Student: What surface does this minibinder cover on its target, an HTH merR-type domain-containing protein from Thermotogae?

Target: MQTGRPVSVQPTKTIPGSFPLQNGFVDISEVARKAGFHCPFMVSRRVWEDVITPDDTARMYGQTESARLWDLMESFRNEALKGRVDKMSFALIVMSGQRRPKLVLLKSHLKEQTDGRRGIVITLPDEN

Starting binder: MEIELSLLEFIRFLIKQIGGFSPEQIAFLEQAAEKVDSADELYEKYKDQMPENFRKKLERYVQ

In silico complex, binder last:
Amino acid sequence: MQTGRPVSVQPTKTIPGSFPLQNGFVDISEVARKAGFHCPFMVSRRVWEDVITPDDTARMYGQTESARLWDLMESFRNEALKGRVDKMSFALIVMSGQRRPKLVLLKSHLKEQTDGRRGIVITLPDEN
Amino acid sequence: MEIELSLLEFIRFLIKQIGGFSPEQIAFLEQAAEKVDSADELYEKYKDQMPENFRKKLERYVQ
Repeated sequence: MQTGRPVSVQPTKTIPGSFPLQNGFVDISEVARKAGFHCPFMVSRRVWEDVITPDDTARMYGQTESARLWDLMESFRNEALKGRVDKMSFALIVMSGQRRPKLVLLKSHLKEQTDGRRGIVITLPDEN
Repeated sequence: MEIELSLLEFIRFLIKQIGGFSPEQIAFLEQAAEKVDSADELYEKYKDQMPENFRKKLERYVQ
């Protein structure tokens, strides 16, 4: 009846259970609020999977979703302070698993919500 | 789309992102970046000599 015990694996912060995926988007409004943005704030599933989620090697060097999300918020803020917030492009640096900096291009759009409030949606340049 | 940056390109990006550095501070950071092979080495060797706001930003990328 019993299978063997699984080998011990390093704990990962792979469950952003506080970041539910809804219709292809991940709600990061709580992180955005901590960064001073009090609107709905979403990233696409591809941004979450390809940019925010570190691969196994990057996790071995201490990278986390939380740190990358904060860097995204800082990079967004820096570009937003230039006065263009309705549709803009910005850059995020992430360290690769080989400890090399990579520049990642992102774009944002203001989108109207059903409640009449506008929120921010972050996507990759080749999305929509 | 991802573009791998050289160390000098990375340092220049951070200098521009933070802003407010004097020409002497920029020259120091660029010259230091040319003497090392990685951001980790830059931090290890120059952390006590670099401007504090640059050091704090760099710390987010190094162990």

Tutor: It covers strands bearing a hydrophobic patch (Ala91, Ile93, Met95, Pro101, Leu103) and basic residues (Arg99, Arg100, Lys102), plus a helix carrying acidic Asp71 and Glu74. All structures and binding outcomes here are computed, not measured. Each design is compared with the parent sequence, the best so far.

Student: What happens with binder Ile3 to Val and Arg60 to Met? Ile3 shares a backbone hydrogen bond with target Leu103, while Arg60 rests against Trp70 and pairs with Asp71.

Tutor: The combination is predicted to weaken binding greatly. No reliable bound arrangement emerges. Methionine cannot form a salt bridge, a plausible cause, though this design doesn't separate the mutations.

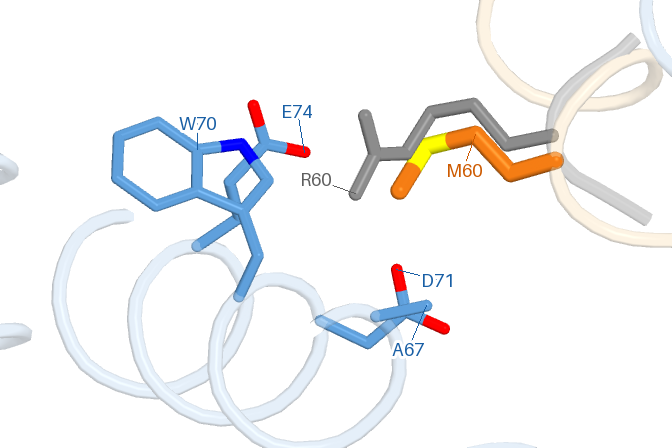
Binder Arg60 to Met, old side chain gray and new orange, with target Trp70, Asp71 and Glu74 in blue. Only one of the repeated predictions is pictured each time, with dashes for its possible hydrogen bonds; the text counts only contacts that most of the models share.

Student: And binder Met1 to Ser with Gln17 to Arg? Met1's backbone bonds to target Leu105, and Gln17 only grazes Ser75 and Asn78.

Tutor: Together they are predicted to improve binding, and both enter the parent sequence. Ser1 keeps the backbone bond. Arg17 lies against target Ser75 and Asn78, hydrogen bonding to Ser75 and Ala91's backbone. Its longer reach may explain the gain, but neither mutation appears alone.

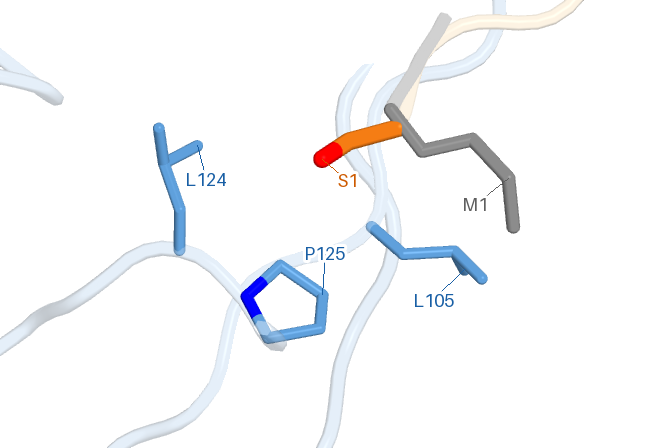
Binder Met1 to Ser near target Leu105, Leu124 and Pro125.

Student: Binder Tyr61 lies on target Ile93 and Met95, its backbone bonding to Arg99. What about Tyr61 to Glu?

Tutor: That is expected to hurt badly. The binder has no dependable placement, probably because a charge replaces an aromatic ring on a hydrophobic surface.

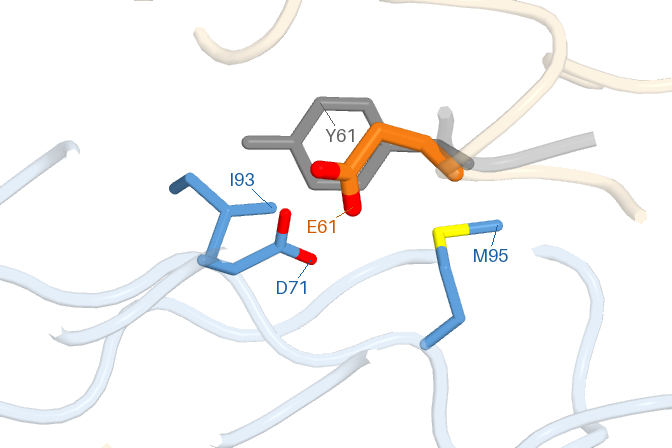
Binder Tyr61 to Glu near target Asp71, Ile93 and Met95.

Student: Binder Asp40 forms a salt bridge with target Arg99. How does Asp40 to Glu fare?

Tutor: It is predicted to impair binding. The bridge survives, but binder Tyr61 loses its backbone bond to Arg99. Perhaps the longer acid shifts the arginine they share.

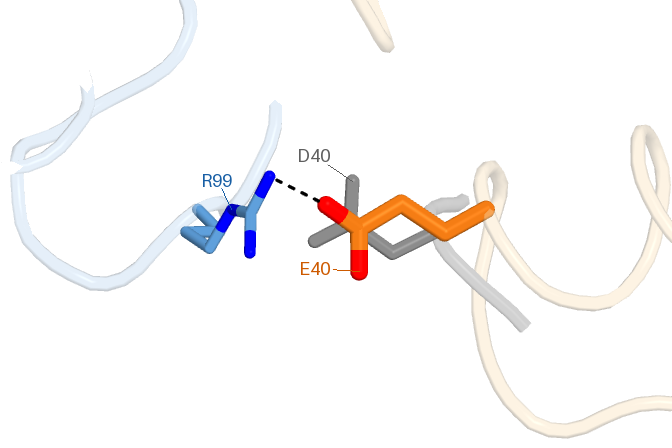
Binder Asp40 to Glu beside target Arg99.

Student: What of binder Glu4 to Asp with Tyr61 to Glu? Glu4 leans on and pairs with target Arg100, while Tyr61 covers Ile93 and Met95.

Tutor: This is predicted to be strongly deleterious, with no trustworthy complex. Glu61 alone has a similar effect, so Asp4 can't be judged.

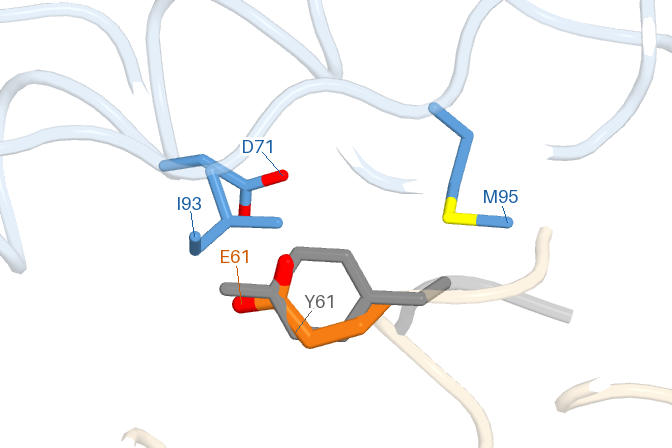
Binder Tyr61 to Glu, overlaid on the earlier design's pose, near target Asp71, Ile93 and Met95.

Student: And binder Ile3 to Val alone, where the backbone bonds to target Leu103?

Tutor: It is predicted to be neutral, so Ile3 stays. Valine keeps the bond, and both residues suit strands. This points to Met60 as the likelier problem in the first design.

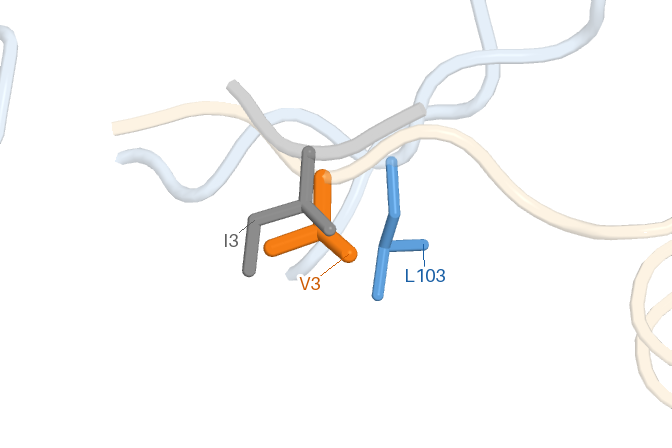
Binder Ile3 to Val beside target Leu103.

Student: What about binder Ala39 to His with Tyr61 to His? Ala39 just brushes target Met95, which Tyr61 covers along with Ile93.

Tutor: The pair is predicted to impair binding severely. No convincing complex forms. Histidine may be too small and polar to replace tyrosine, or may crowd position 39.

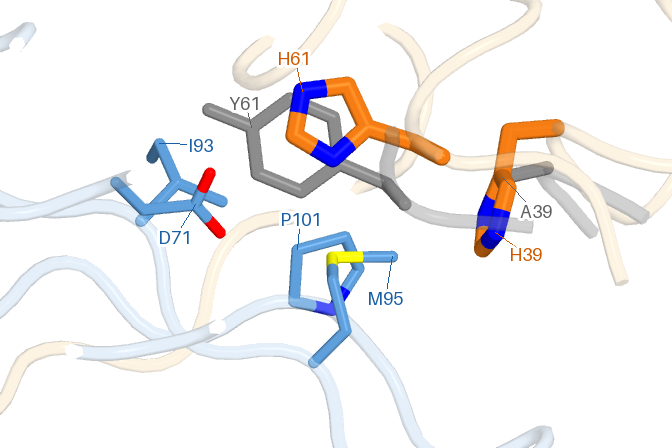
Binder Tyr61 to His and Ala39 to His near target Ile93, Met95 and Pro101.

Student: Binder Leu5 touches target Pro101 and Leu103, with a backbone bond to Pro101, and binder Lys57 pairs with Glu74. What follows from Leu5 to Phe and Lys57 to Asn?

Tutor: They are expected to hurt greatly, leaving the binder's position uncertain. The ring may fit poorly, and asparagine lacks the charge for a salt bridge; either could be responsible.

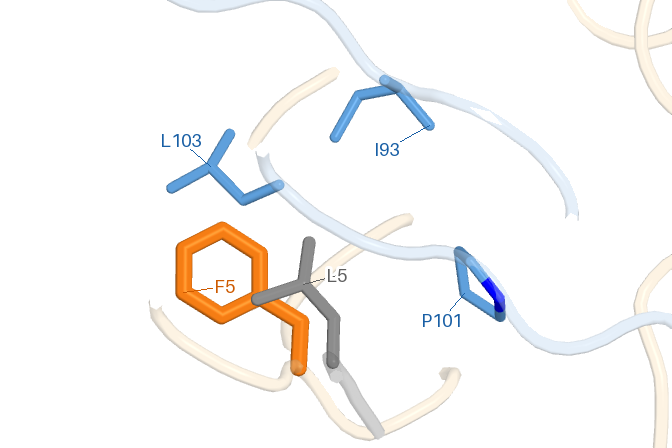
Binder Leu5 to Phe, overlaid on the earlier design's pose, near target Ile93, Pro101 and Leu103.

Student: And binder Leu5 to Met with Tyr61 to Trp? Both original residues sit on the target's hydrophobic patch.

Tutor: These are predicted to weaken binding sharply, with no reliable contacts to inspect. Both replacements are largely hydrophobic, which suggests that shape matters at one position or both.

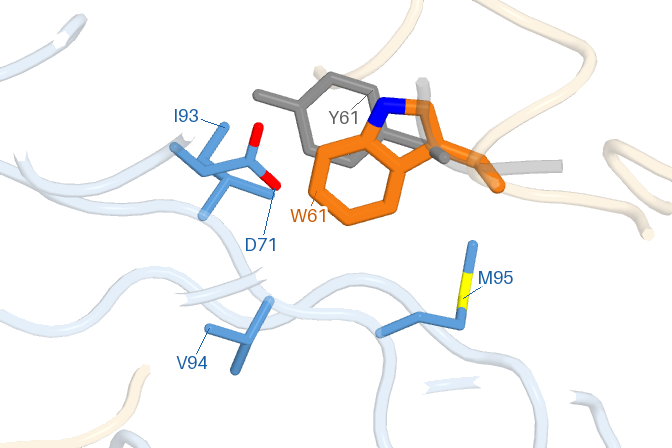
Binder Tyr61 to Trp near target Asp71, Ile93, Val94 and Met95.

Student: Binder Phe10 rests on target Ile93 and Pro101. What does Phe10 to Ala do?

Tutor: It is predicted to be neutral and isn't kept. Ala10 touches only Pro101, and binder Asp40 and Tyr61 lose their bonds to target Arg99. New contacts may compensate: binder Ile3 and Ser38 meet target Leu103 and Gln98 respectively, and binder Ala39 gains a backbone bond with Gly97.

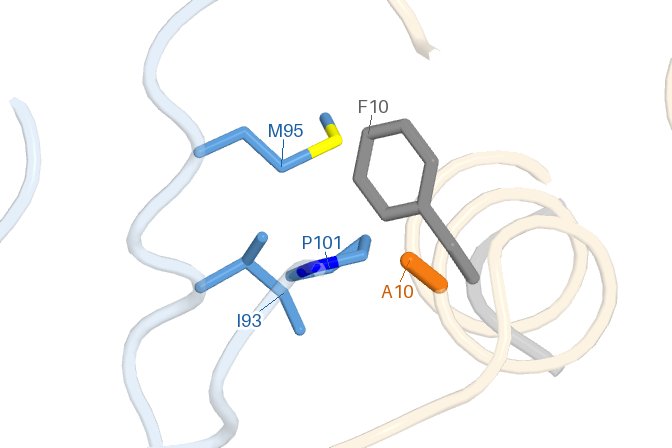
Binder Phe10 to Ala near target Ile93, Met95 and Pro101.

Student: How about binder Leu5 to Lys with Ala39 to Tyr? Leu5 contacts target Pro101 and Leu103; Ala39 skims Met95.

Tutor: This design is predicted to be highly deleterious. It finds no settled placement, possibly because lysine brings charge onto the hydrophobic patch or tyrosine needs too much room.

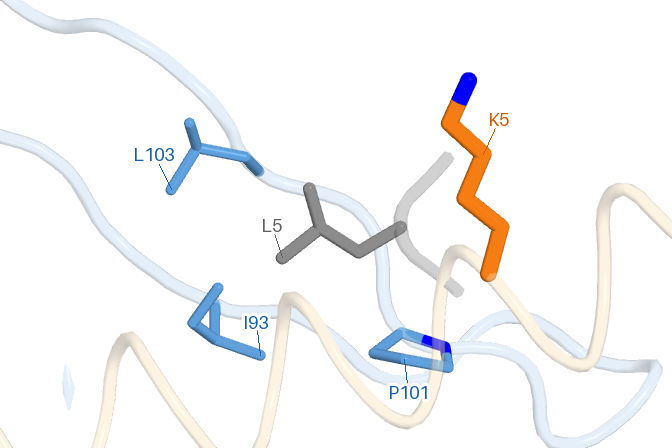
Binder Leu5 to Lys, overlaid on the earlier design's pose, near target Ile93, Pro101 and Leu103.

Student: What about binder Val36 to Ala and Leu42 to Tyr? Neither original residue consistently touches the target.

Tutor: They are expected to help, and both join the parent sequence. The new residues make no steady target contact either, so contacts don't explain the gain.

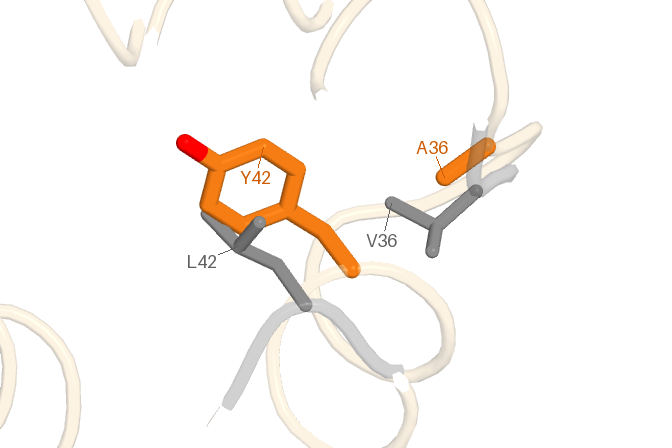
Binder Val36 to Ala and Leu42 to Tyr, with no target residue close enough to draw.

Student: Binder Glu2 pairs with target Lys102 and touches Val104; binder Arg60 now bridges Asp71 and Glu74. What of Glu2 to Asp with Arg60 to Glu?

Tutor: That is predicted to weaken binding. Asp2 still pairs with Lys102 but leaves Val104, while Glu60 puts negative charge near Asp71. Repulsion replacing attraction likely contributes, though the effects aren't separated.

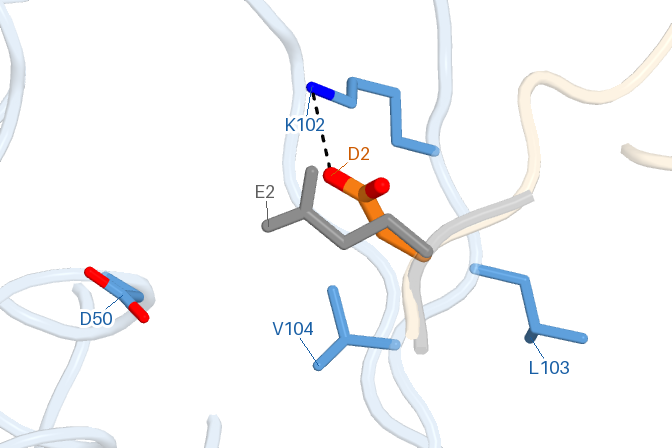
Binder Glu2 to Asp near target Lys102, Leu103 and Val104.

Student: And binder Arg17 to Met with Arg60 to Met? Arg17 engages target Ser75, Asn78 and Ala91, and Arg60 those two acids.

Tutor: They are predicted to impair binding greatly, with no credible bound arrangement. Methionine offers length without arginine's charge or hydrogen bond donors, which probably matters at one site or both.

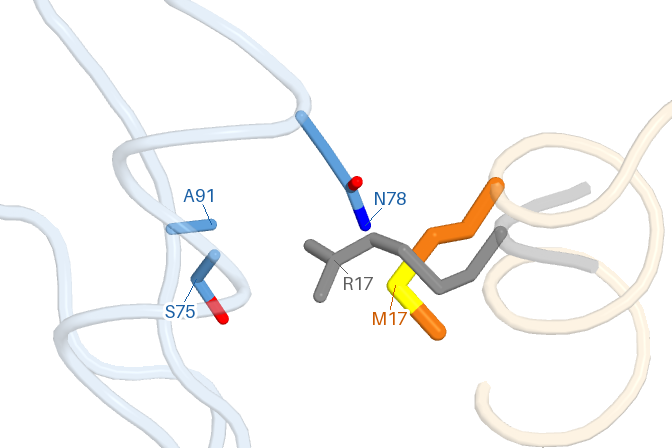
Binder Arg17 to Met near target Ser75, Asn78 and Ala91.

Student: What about binder Phe10 to Met, replacing the ring on target Ile93 and Pro101?

Tutor: This mutation is predicted to strengthen binding and enters the parent sequence. Met10 keeps both contacts, and binder Leu5 regains packing against Pro101. A flexible chain may fit better than the ring while still reaching Ile93, which alanine doesn't.

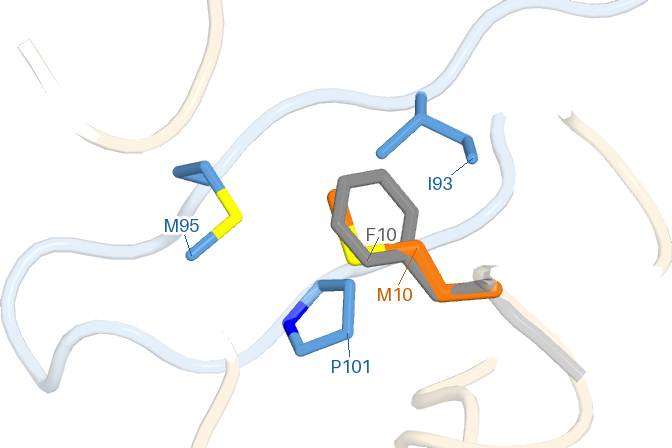
Binder Phe10 to Met near target Ile93, Met95 and Pro101.

Student: And binder Glu2 to Val? Glu2 lies against target Lys102 and Val104, forming a salt bridge with the lysine.

Tutor: It is predicted to be neutral, so Glu2 remains. Valine keeps only the packing against Lys102, suggesting this bridge adds little.

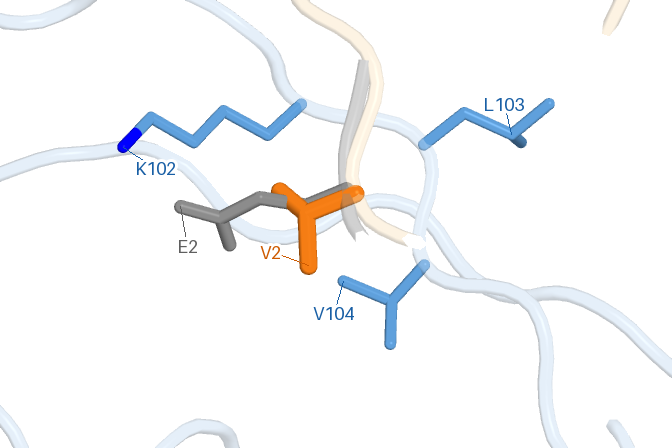
Binder Glu2 to Val near target Lys102, Leu103 and Val104.

Student: Where does that leave the binder?

Tutor: The best design overall carries Met1 to Ser, Phe10 to Met, Gln17 to Arg, Val36 to Ala and Leu42 to Tyr. Together they are predicted to improve binding greatly over the start.

Final binder: SEIELSLLEMIRFLIKRIGGFSPEQIAFLEQAAEKADSADEYYEKYKDQMPENFRKKLERYVQ

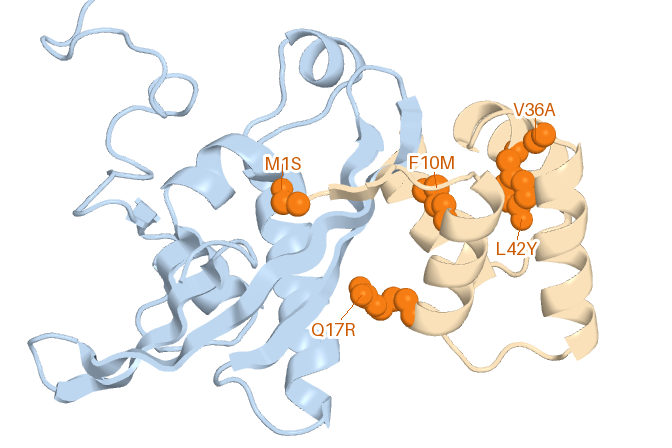
The final complex, target pale blue and binder pale orange, with side chains that differ from the start as orange spheres.

Student: What does this target want from a binder?

Tutor: The predictions favor backbone pairing from binder positions 3 and 5 to target Leu103 and Pro101, with binder Leu5, Met10, Phe13 and Tyr61 covering the hydrophobic patch. Around it, they favor complementary polar groups: binder Arg17 at target Ser75, binder Lys57 and Arg60 facing the acidic helix, and binder Glu4 and Asp40 meeting target Arg100 and Arg99. Support for Phe13, Glu4 and Lys57 comes mainly from modelled contacts. Positions 2 and 3 each tolerate valine.

They disfavor glutamate at 61 and a longer acid at 40. Every design replacing Leu5 or Arg60, enlarging Ala39 or putting another ring at 61 is also predicted to weaken binding, though each carries a second mutation that may share the blame.